The target is a bacterial DUF4440 domain-containing protein, possibly one domain of a longer chain.

Target sequence: MTRASCEPARTTDPDLVAIRDELASREPVFHRPEWGTTRADFDRMLAGCFWETGASGRRYSRAFVLDELERRYASPPLDDDWESCDFHCQRLADDLYLLTYSLRQGARETRRSTIWQRAGSEWKIVFHQGTIVQDA

Starting binder sequence: GYIEDEDEYKSIYKWAKREYERHKRKAERIEKNLTKENLKKLKKMDEFSNRLYKDALNQIKRTSGVLQEKFKKLAIDVLELIFYIKRLIKRLQ

Predicted complex (target, then binder):
């Protein structure tokens, strides 16, 4: 049995392709300054109930994430070498979507899961988690 | 996650250290039976190790204290691994 035989077939429903592409244009969130670089910007992007799990397994509260992002953007960062691909979108409920994708940052690859909520004309992040891909 | 705090950098260090050790063991196994069938694999290992080295240098810039010293040591170790892998490639060419 090869590793390829356990891979899911991940085809985005045609009705969701436009939403997938719109959400993909926002990911990886906080690495795209065109969507915002200030605490106020980040606060608008995060739902009130937002929290995330890091690749370390540590859980981070909304307030902690906002504090850390503000500190990071107070200094000009070095450009990160990143590339995203393999986006898939599924509807979990009305106005609630799961977006999954792969992110490479240098040598490290992670699988990302973001739960997005459409709130009127805005998109807000409800949850995010990344998992480090071990070498196949 | 979105966060790159000290705990996430510790997690990145553990992953990178494990990748270094895994590649080192793989190179040592290949050396024991060095054949041209392994050339493609060695070249892929070289490419990955160079990316891992560049990552370690970046993590040095973003860390301090004991963790930074660990990344400095890792960068040296990975560089030595790169030279080792390149020597194996040269022996097959």
């Amino acid at each position: 049995m090869t590793r390829a035989s356990c891979e899911p077939a991940r085809t985005t429903d045609p009705d969701l392709v436009a939403i997938r592409d719109e959400l993909a244009s926002r990911e990886p969130v906080f690495h795209r300054p065109e969507w915002g670089t200030t605490r106020a910007d980040f606060d608008r992007m995060l739902a009130g109930c937002f929290w995330e799990t890091g690749a370390s397994g540590r859980r981070y509260s909304r307030a902690f994430v906002l504090d850390e992002l503000e500190r990071r953007y107070a200094s000009p960062p070095l450009d990160d070498d990143w590339e995203s691909c393999d986006f898939h979108c599924q509807r979990l409920a009305d106005d609630l979507y799961l977006l999954t994708y792969s992110l490479r940052q240098g040598a490290r690859e992670t699988r990302r899961s973001t739960i997005w909520q459409r709130a009127g004309s805005e998109w807000k992040i409800v949850f995010h988690q990344g998992t480090i891909v071990q070498d196949a | 996650g979105y966060i790159e705090d000290e705990d996430e950098y510790k997690s990145i260090y553990k992953w990178a250290k494990r990748e270094y050790e895994r590649h080192k063991r793989k190179a040592e196994r290949i050396e024991k039976n060095l054949t041209k069938e392994n050339l493609k694999k060695l070249k892929k290992m070289d490419e990955f190790s160079n990316r891992l080295y560049k990552d370690a240098l970046n993590q040095i810039k973003r860390t301090s204290g004991v963790l930074q010293e660990k990344f400095k040591k890792l960068a040296i170790d990975v560089l030595e691994l790169i030279f080792y892998i390149k020597r194996l490639i040269k022996r097959l060419q």

All structures and effects on binding below are computed, so they are plausible estimates rather than measurements.

The first candidate changes isoleucine 12 to phenylalanine in the binder's first helix and phenylalanine 48 to tryptophan in its second. The pair is predicted to improve binding and is carried forward. Phe12 rests against the target's Arg108, as isoleucine did. Trp48 keeps the contact with the target's Ala107 and adds a hydrogen bond to its backbone, which a phenylalanine ring cannot donate. Either change could account for the gain.

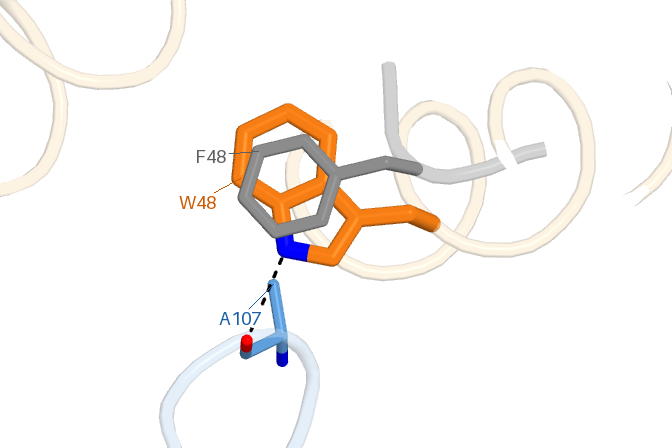
Phenylalanine 48 to tryptophan beside the target's Ala107, with the old side chain in gray, the new one in orange and target residues in blue. Here and below, any dashes link polar atoms that lie close in one sampled model; some don't hold up in repeat predictions, and the text doesn't count them.

Changing tyrosine 2 to phenylalanine, in the binder's N-terminal loop, leaves predicted binding about the same and is not adopted. Tyrosine lies against the target's Val29, Phe30, Glu52 and His128 and hydrogen-bonds to His128. Without the hydroxyl, the ring shifts to Phe30, His31, Leu69 and Arg72, where new contacts may compensate.

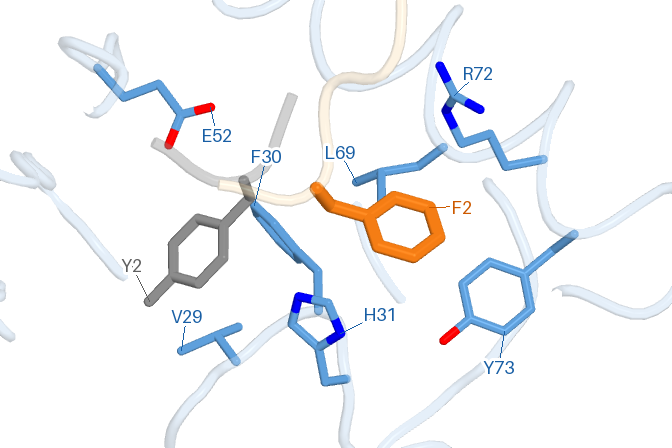
Tyrosine 2 to phenylalanine, with the target's Val29, Phe30, His31, Glu52, Leu69 and Arg72.

Glutamate 8 to glycine with glutamate 19 to aspartate, both in the first helix, underperforms heavily in silico. Glu8 hydrogen-bonds to the target's Ser56 and Tyr60, whereas glycine has no side chain to do so and also tends to destabilize helices. Asp19 remains near the target's like-charged Asp135. Position 8 is the likelier cause, though the pairing leaves this open.

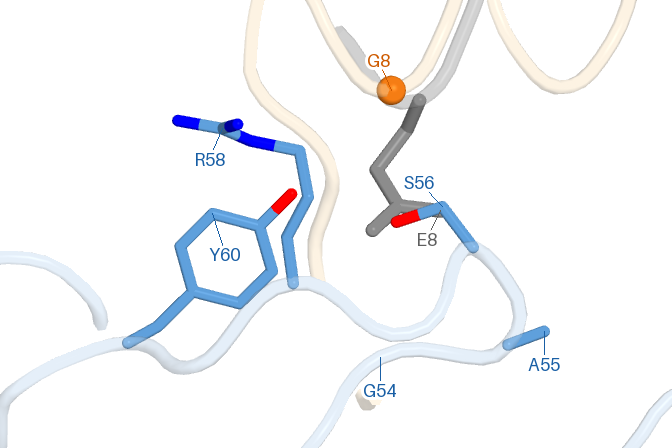
Glutamate 8 to glycine, with the target's Ser56, Arg58 and Tyr60.

In the second helix, arginine 51 to glutamine is predicted to impair binding. Glutamine removes a positive charge near the target's Arg104 and still meets Gly106 and Ala107. However, it no longer lies against Arg104, and the binder's Trp48 loses its hydrogen bond. Arginine's reach seems to outweigh any repulsion.

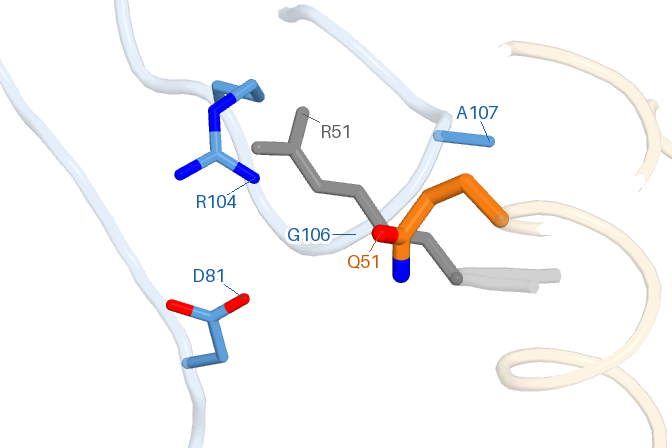
Arginine 51 to glutamine, with the target's Arg104, Gly106 and Ala107.

The next candidate combines leucine 52 to valine with aspartate 55 to glutamate, and falls far behind the best design so far in silico. Previously, Leu52 touched the target's Ala107, while Asp55 sat against Gly106 and hydrogen-bonded to the Ala107 backbone. The new complex cannot be modelled reliably, so its contacts are unknown. Shortening one side chain and lengthening the other may spoil a close fit.

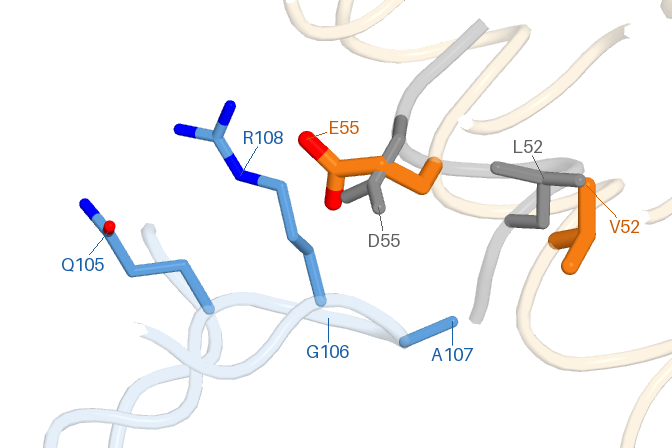
Leucine 52 to valine and aspartate 55 to glutamate, with the target's Gln105 to Arg108.

A large predicted impairment of binding follows from glutamate 8 to aspartate with arginine 51 to tyrosine. Asp8 still hydrogen-bonds to the target's Ser56 and Tyr60 but no longer rests against Tyr60. Tyr51, like glutamine before it, keeps Gly106 and Ala107 and loses Arg104. Both losses could contribute, although they hardly explain so large a drop.

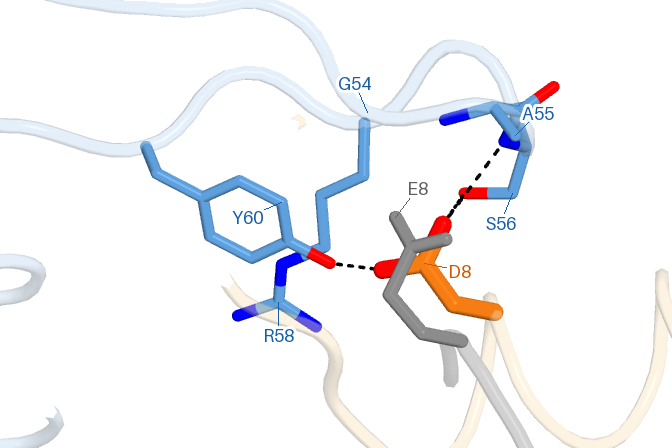
Glutamate 8 to aspartate, with the target's Ala55, Ser56 and Tyr60.

Glutamate 8 to leucine, made alone, severely underperforms in silico. Leucine cannot take over the hydrogen bonds to the target's Ser56 and Tyr60 and finds no lasting contact. The binder's Gly1 and Tyr2 also lose backbone bonds to the target's Thr53 and Glu52. Together with the earlier variants, this suggests that the site needs a polar group at glutamate's reach.

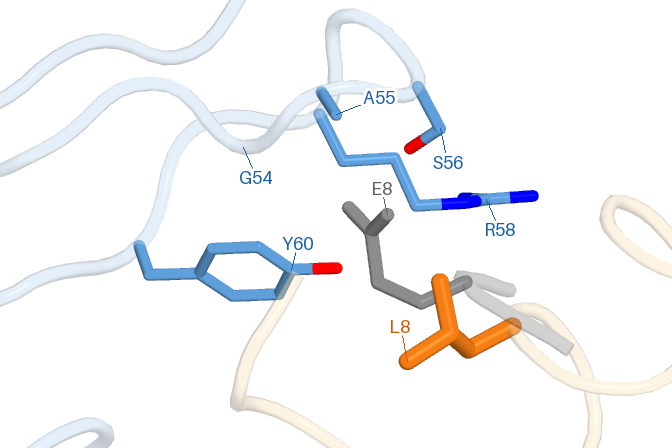
Leucine in place of glutamate 8, with the target's Ser56 and Tyr60.

Leucine 52 to glutamate is predicted to impair binding greatly. Leucine offered a nonpolar surface to the target's Ala107, and with glutamate no trustworthy arrangement of the complex emerges. A charge may be costly to bury here, and the candidate containing valine hints that shape could matter too.

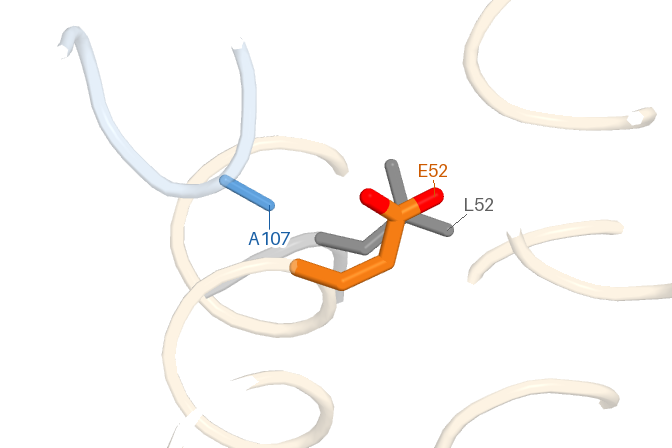
Leucine 52 to glutamate beside the target's Ala107.

With phenylalanine 12 to proline, the binder underperforms by a wide margin in silico. The ring that met the target's Arg108 is gone, and the binder's placement becomes uncertain. Proline lacks the amide hydrogen needed within a helix, so it probably distorts the first helix as well.

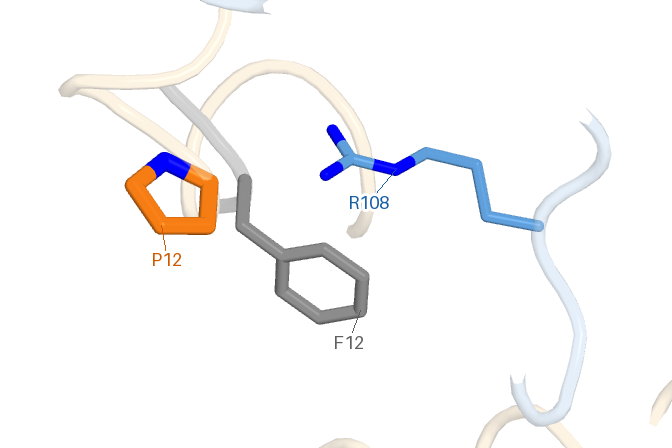
Phenylalanine 12 to proline near the target's Arg108, with the variant overlaid on the earlier design's pose.

Pairing tyrosine 2 to glutamine with aspartate 55 to glutamate is predicted to impair binding sharply. Gln2 makes backbone hydrogen bonds to the target's His31 and Glu52 and touches Arg112, but gives up tyrosine's contacts with Val29, Phe30 and His128. Glu55 only grazes the target's Gly106 and loses the bond to Ala107. Either loss could be responsible.

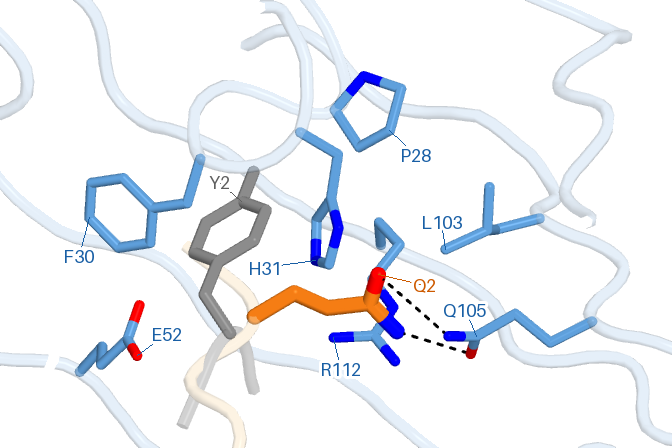
Tyrosine 2 to glutamine, with the target's Phe30, His31, Glu52 and Arg112.

Tyrosine 9 to arginine, in the first helix, outperforms the best design so far in silico and is kept. Neither residue makes a persistent contact with the target, and the binder's Gly1 and Tyr2 even lose backbone hydrogen bonds, so the contacts do not explain the gain. Arginine may simply suit the binder's own helix.

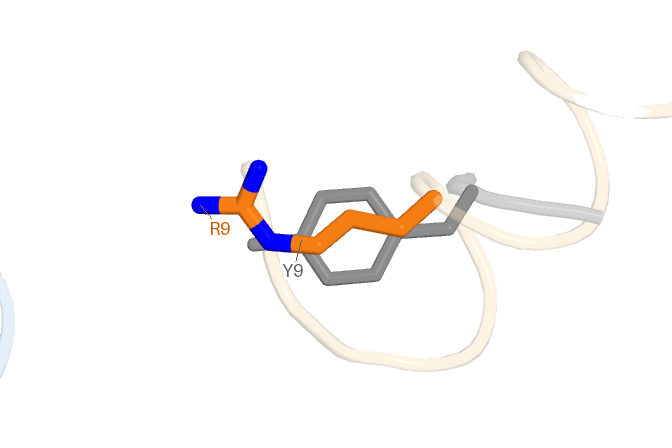
Tyrosine 9 to arginine, with no target residue near enough to be drawn.

Glutamate 4 to methionine with phenylalanine 12 to threonine is expected to impair binding. Position 4, in the N-terminal loop, trades a marginal contact with the target's Arg72 for an equally faint one with Arg108. Thr12 scarcely reaches Arg108, which phenylalanine lay against. The smaller side chain at 12 is a plausible cause, but it is not tested alone.

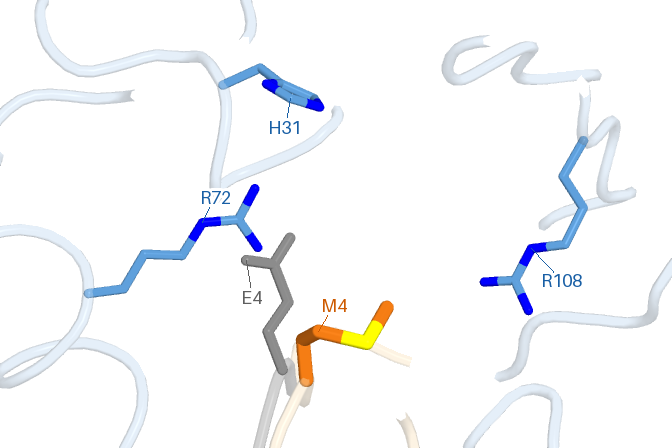
Glutamate 4 to methionine, with the target's His31, Arg72 and Arg108.

Aspartate 5 to proline, in the same loop, is predicted to improve binding and joins the retained changes. Aspartate formed a salt bridge with the target's Arg58 and touched Phe64. Proline gives up the bridge and nestles against Tyr60, Phe64 and Glu68, while the binder's Gly1 and Tyr2 regain backbone bonds to the target's Thr53 and Glu52. Its nonpolar ring suits the aromatic patch, and its rigidity may steady the loop.

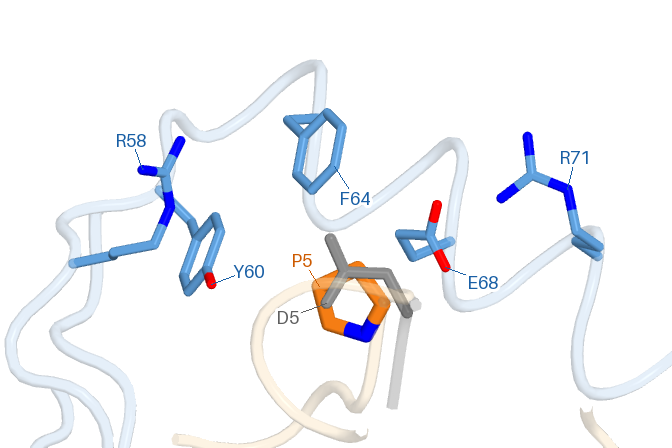
Aspartate 5 to proline, with the target's Arg58, Tyr60, Phe64 and Glu68.

A candidate with phenylalanine 12 to methionine and tryptophan 48 to phenylalanine underperforms in silico. Met12 still meets the target's Arg108 and Phe48 still meets Ala107, but the hydrogen bond to the Ala107 backbone disappears. This agrees with the first candidate, again without separating the two positions.

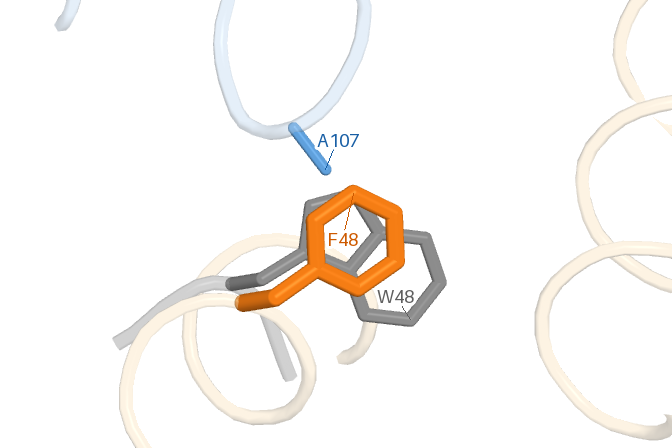
Tryptophan 48 to phenylalanine beside the target's Ala107.

Lysine 54 to histidine, in the second helix, makes little difference in silico and is not kept. Lysine only brushes the target's Asp81 and histidine has no consistent partner, so there is apparently little to lose.

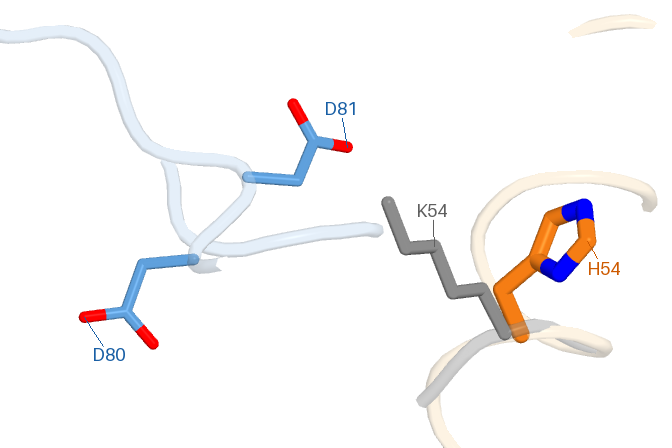
Lysine 54 to histidine, with the target's Asp80 and Asp81.

Together, proline 5 to asparagine and arginine 62 to isoleucine are predicted to impair binding. Asn5 only skims the target's Tyr60, Phe64 and Glu68. Ile62, in the second helix, preserves the contact with the target's Leu78 but cannot make arginine's hydrogen bond to the Pro76 backbone. Both may contribute.

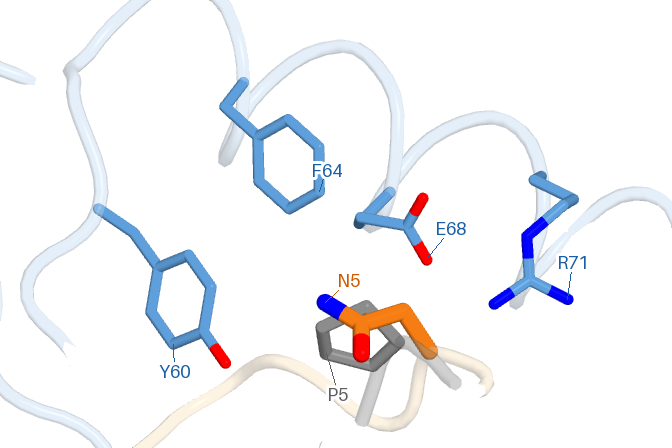
Proline 5 to asparagine, with the target's Tyr60, Phe64, Glu68 and Arg71.

Predicted binding is essentially unchanged by arginine 22 to lysine in the first helix, so arginine stays. Lysine turns a glancing contact with the target's Asp135 into a salt bridge. Such bridges, when exposed to water, often add little.

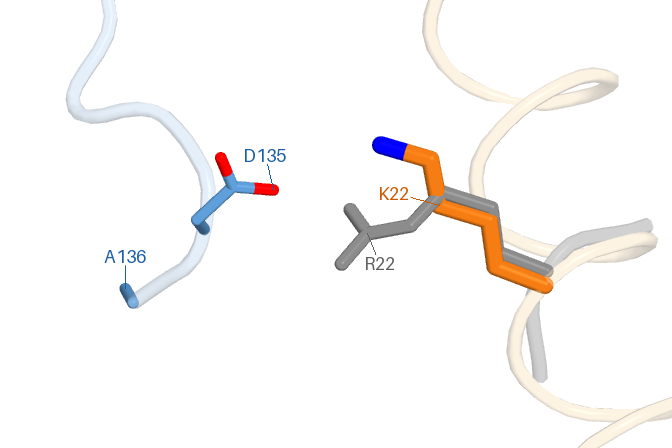
Arginine 22 to lysine, with the target's Asp135 and Ala136.

Proline 5 to lysine underperforms badly in silico. Lysine retains the contacts with the target's Tyr60, Phe64 and Glu68 and adds a salt bridge to Glu52. Yet the binder's Gly1 loses its bond to the target's Thr53, and Tyr2 leaves Val29 and Phe50. As with aspartate and asparagine, a more flexible residue seems to serve this loop less well than proline.

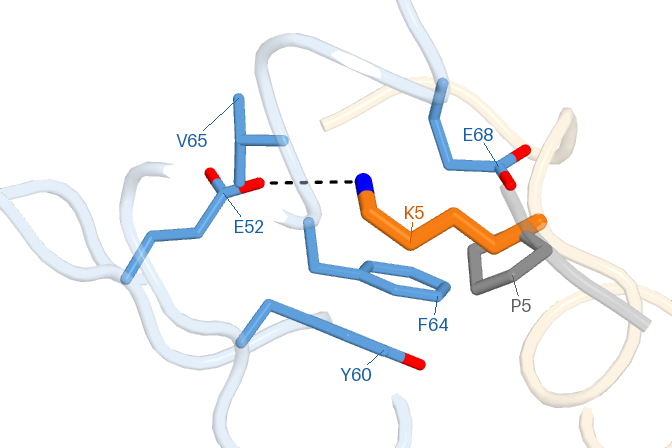
Proline 5 to lysine, with the target's Glu52, Tyr60, Phe64 and Glu68.

Isoleucine 3 to tryptophan is predicted to impair binding. Isoleucine fits among the target's Tyr60, Phe64, Val65, Glu68 and Leu69, with its backbone bonded to Glu52. Tryptophan, presumably too bulky for that space, lies against Arg72 instead, and the binder's Gly1 loses its bonds to the target's Thr53 and Arg112.

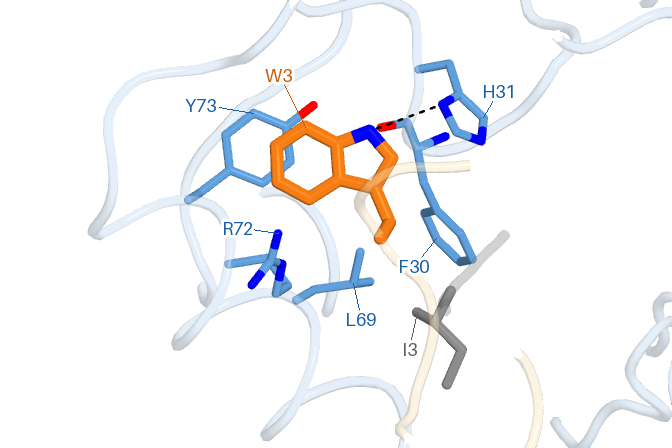
Isoleucine 3 to tryptophan, with the target's Phe30, His31, Leu69, Arg72 and Tyr73 and the old binder overlaid on the new pose.

The best design overall carries aspartate 5 to proline, tyrosine 9 to arginine, isoleucine 12 to phenylalanine and phenylalanine 48 to tryptophan. It far outperforms the starting binder in silico, and its interface is modelled with confidence.

Final binder sequence: GYIEPEDERKSFYKWAKREYERHKRKAERIEKNLTKENLKKLKKMDEWSNRLYKDALNQIKRTSGVLQEKFKKLAIDVLELIFYIKRLIKRLQ

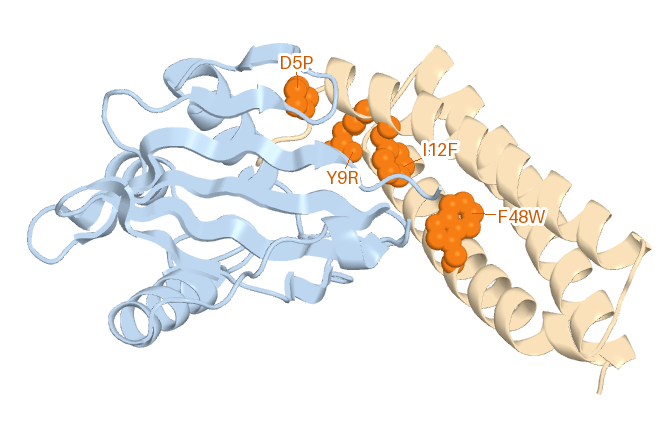
The whole final complex, with the target in pale blue, the binder in pale orange and the changed side chains as orange spheres.

The predictions favor a binder whose N-terminal backbone hydrogen-bonds to the target's Glu52 and Thr53. That loop does best with an aromatic ring at 2, isoleucine rather than a bulkier residue at 3, and proline at 5 against the target's Tyr60 and Phe64. In the first helix, they favor glutamate at 8 for the target's Ser56 and Tyr60, arginine at 9 for unclear reasons, and probably phenylalanine at 12 for Arg108. The second helix meets the target's Arg104, Gly106 and Ala107 with arginine at 51, leucine at 52 and, on evidence from paired changes only, tryptophan at 48 and aspartate at 55. Binder positions 22 and 54 appear tolerant. The predictions argue against leucine at 8, proline within the first helix, an acidic residue at 52, and pursuing a salt bridge at the expense of the loop's fit.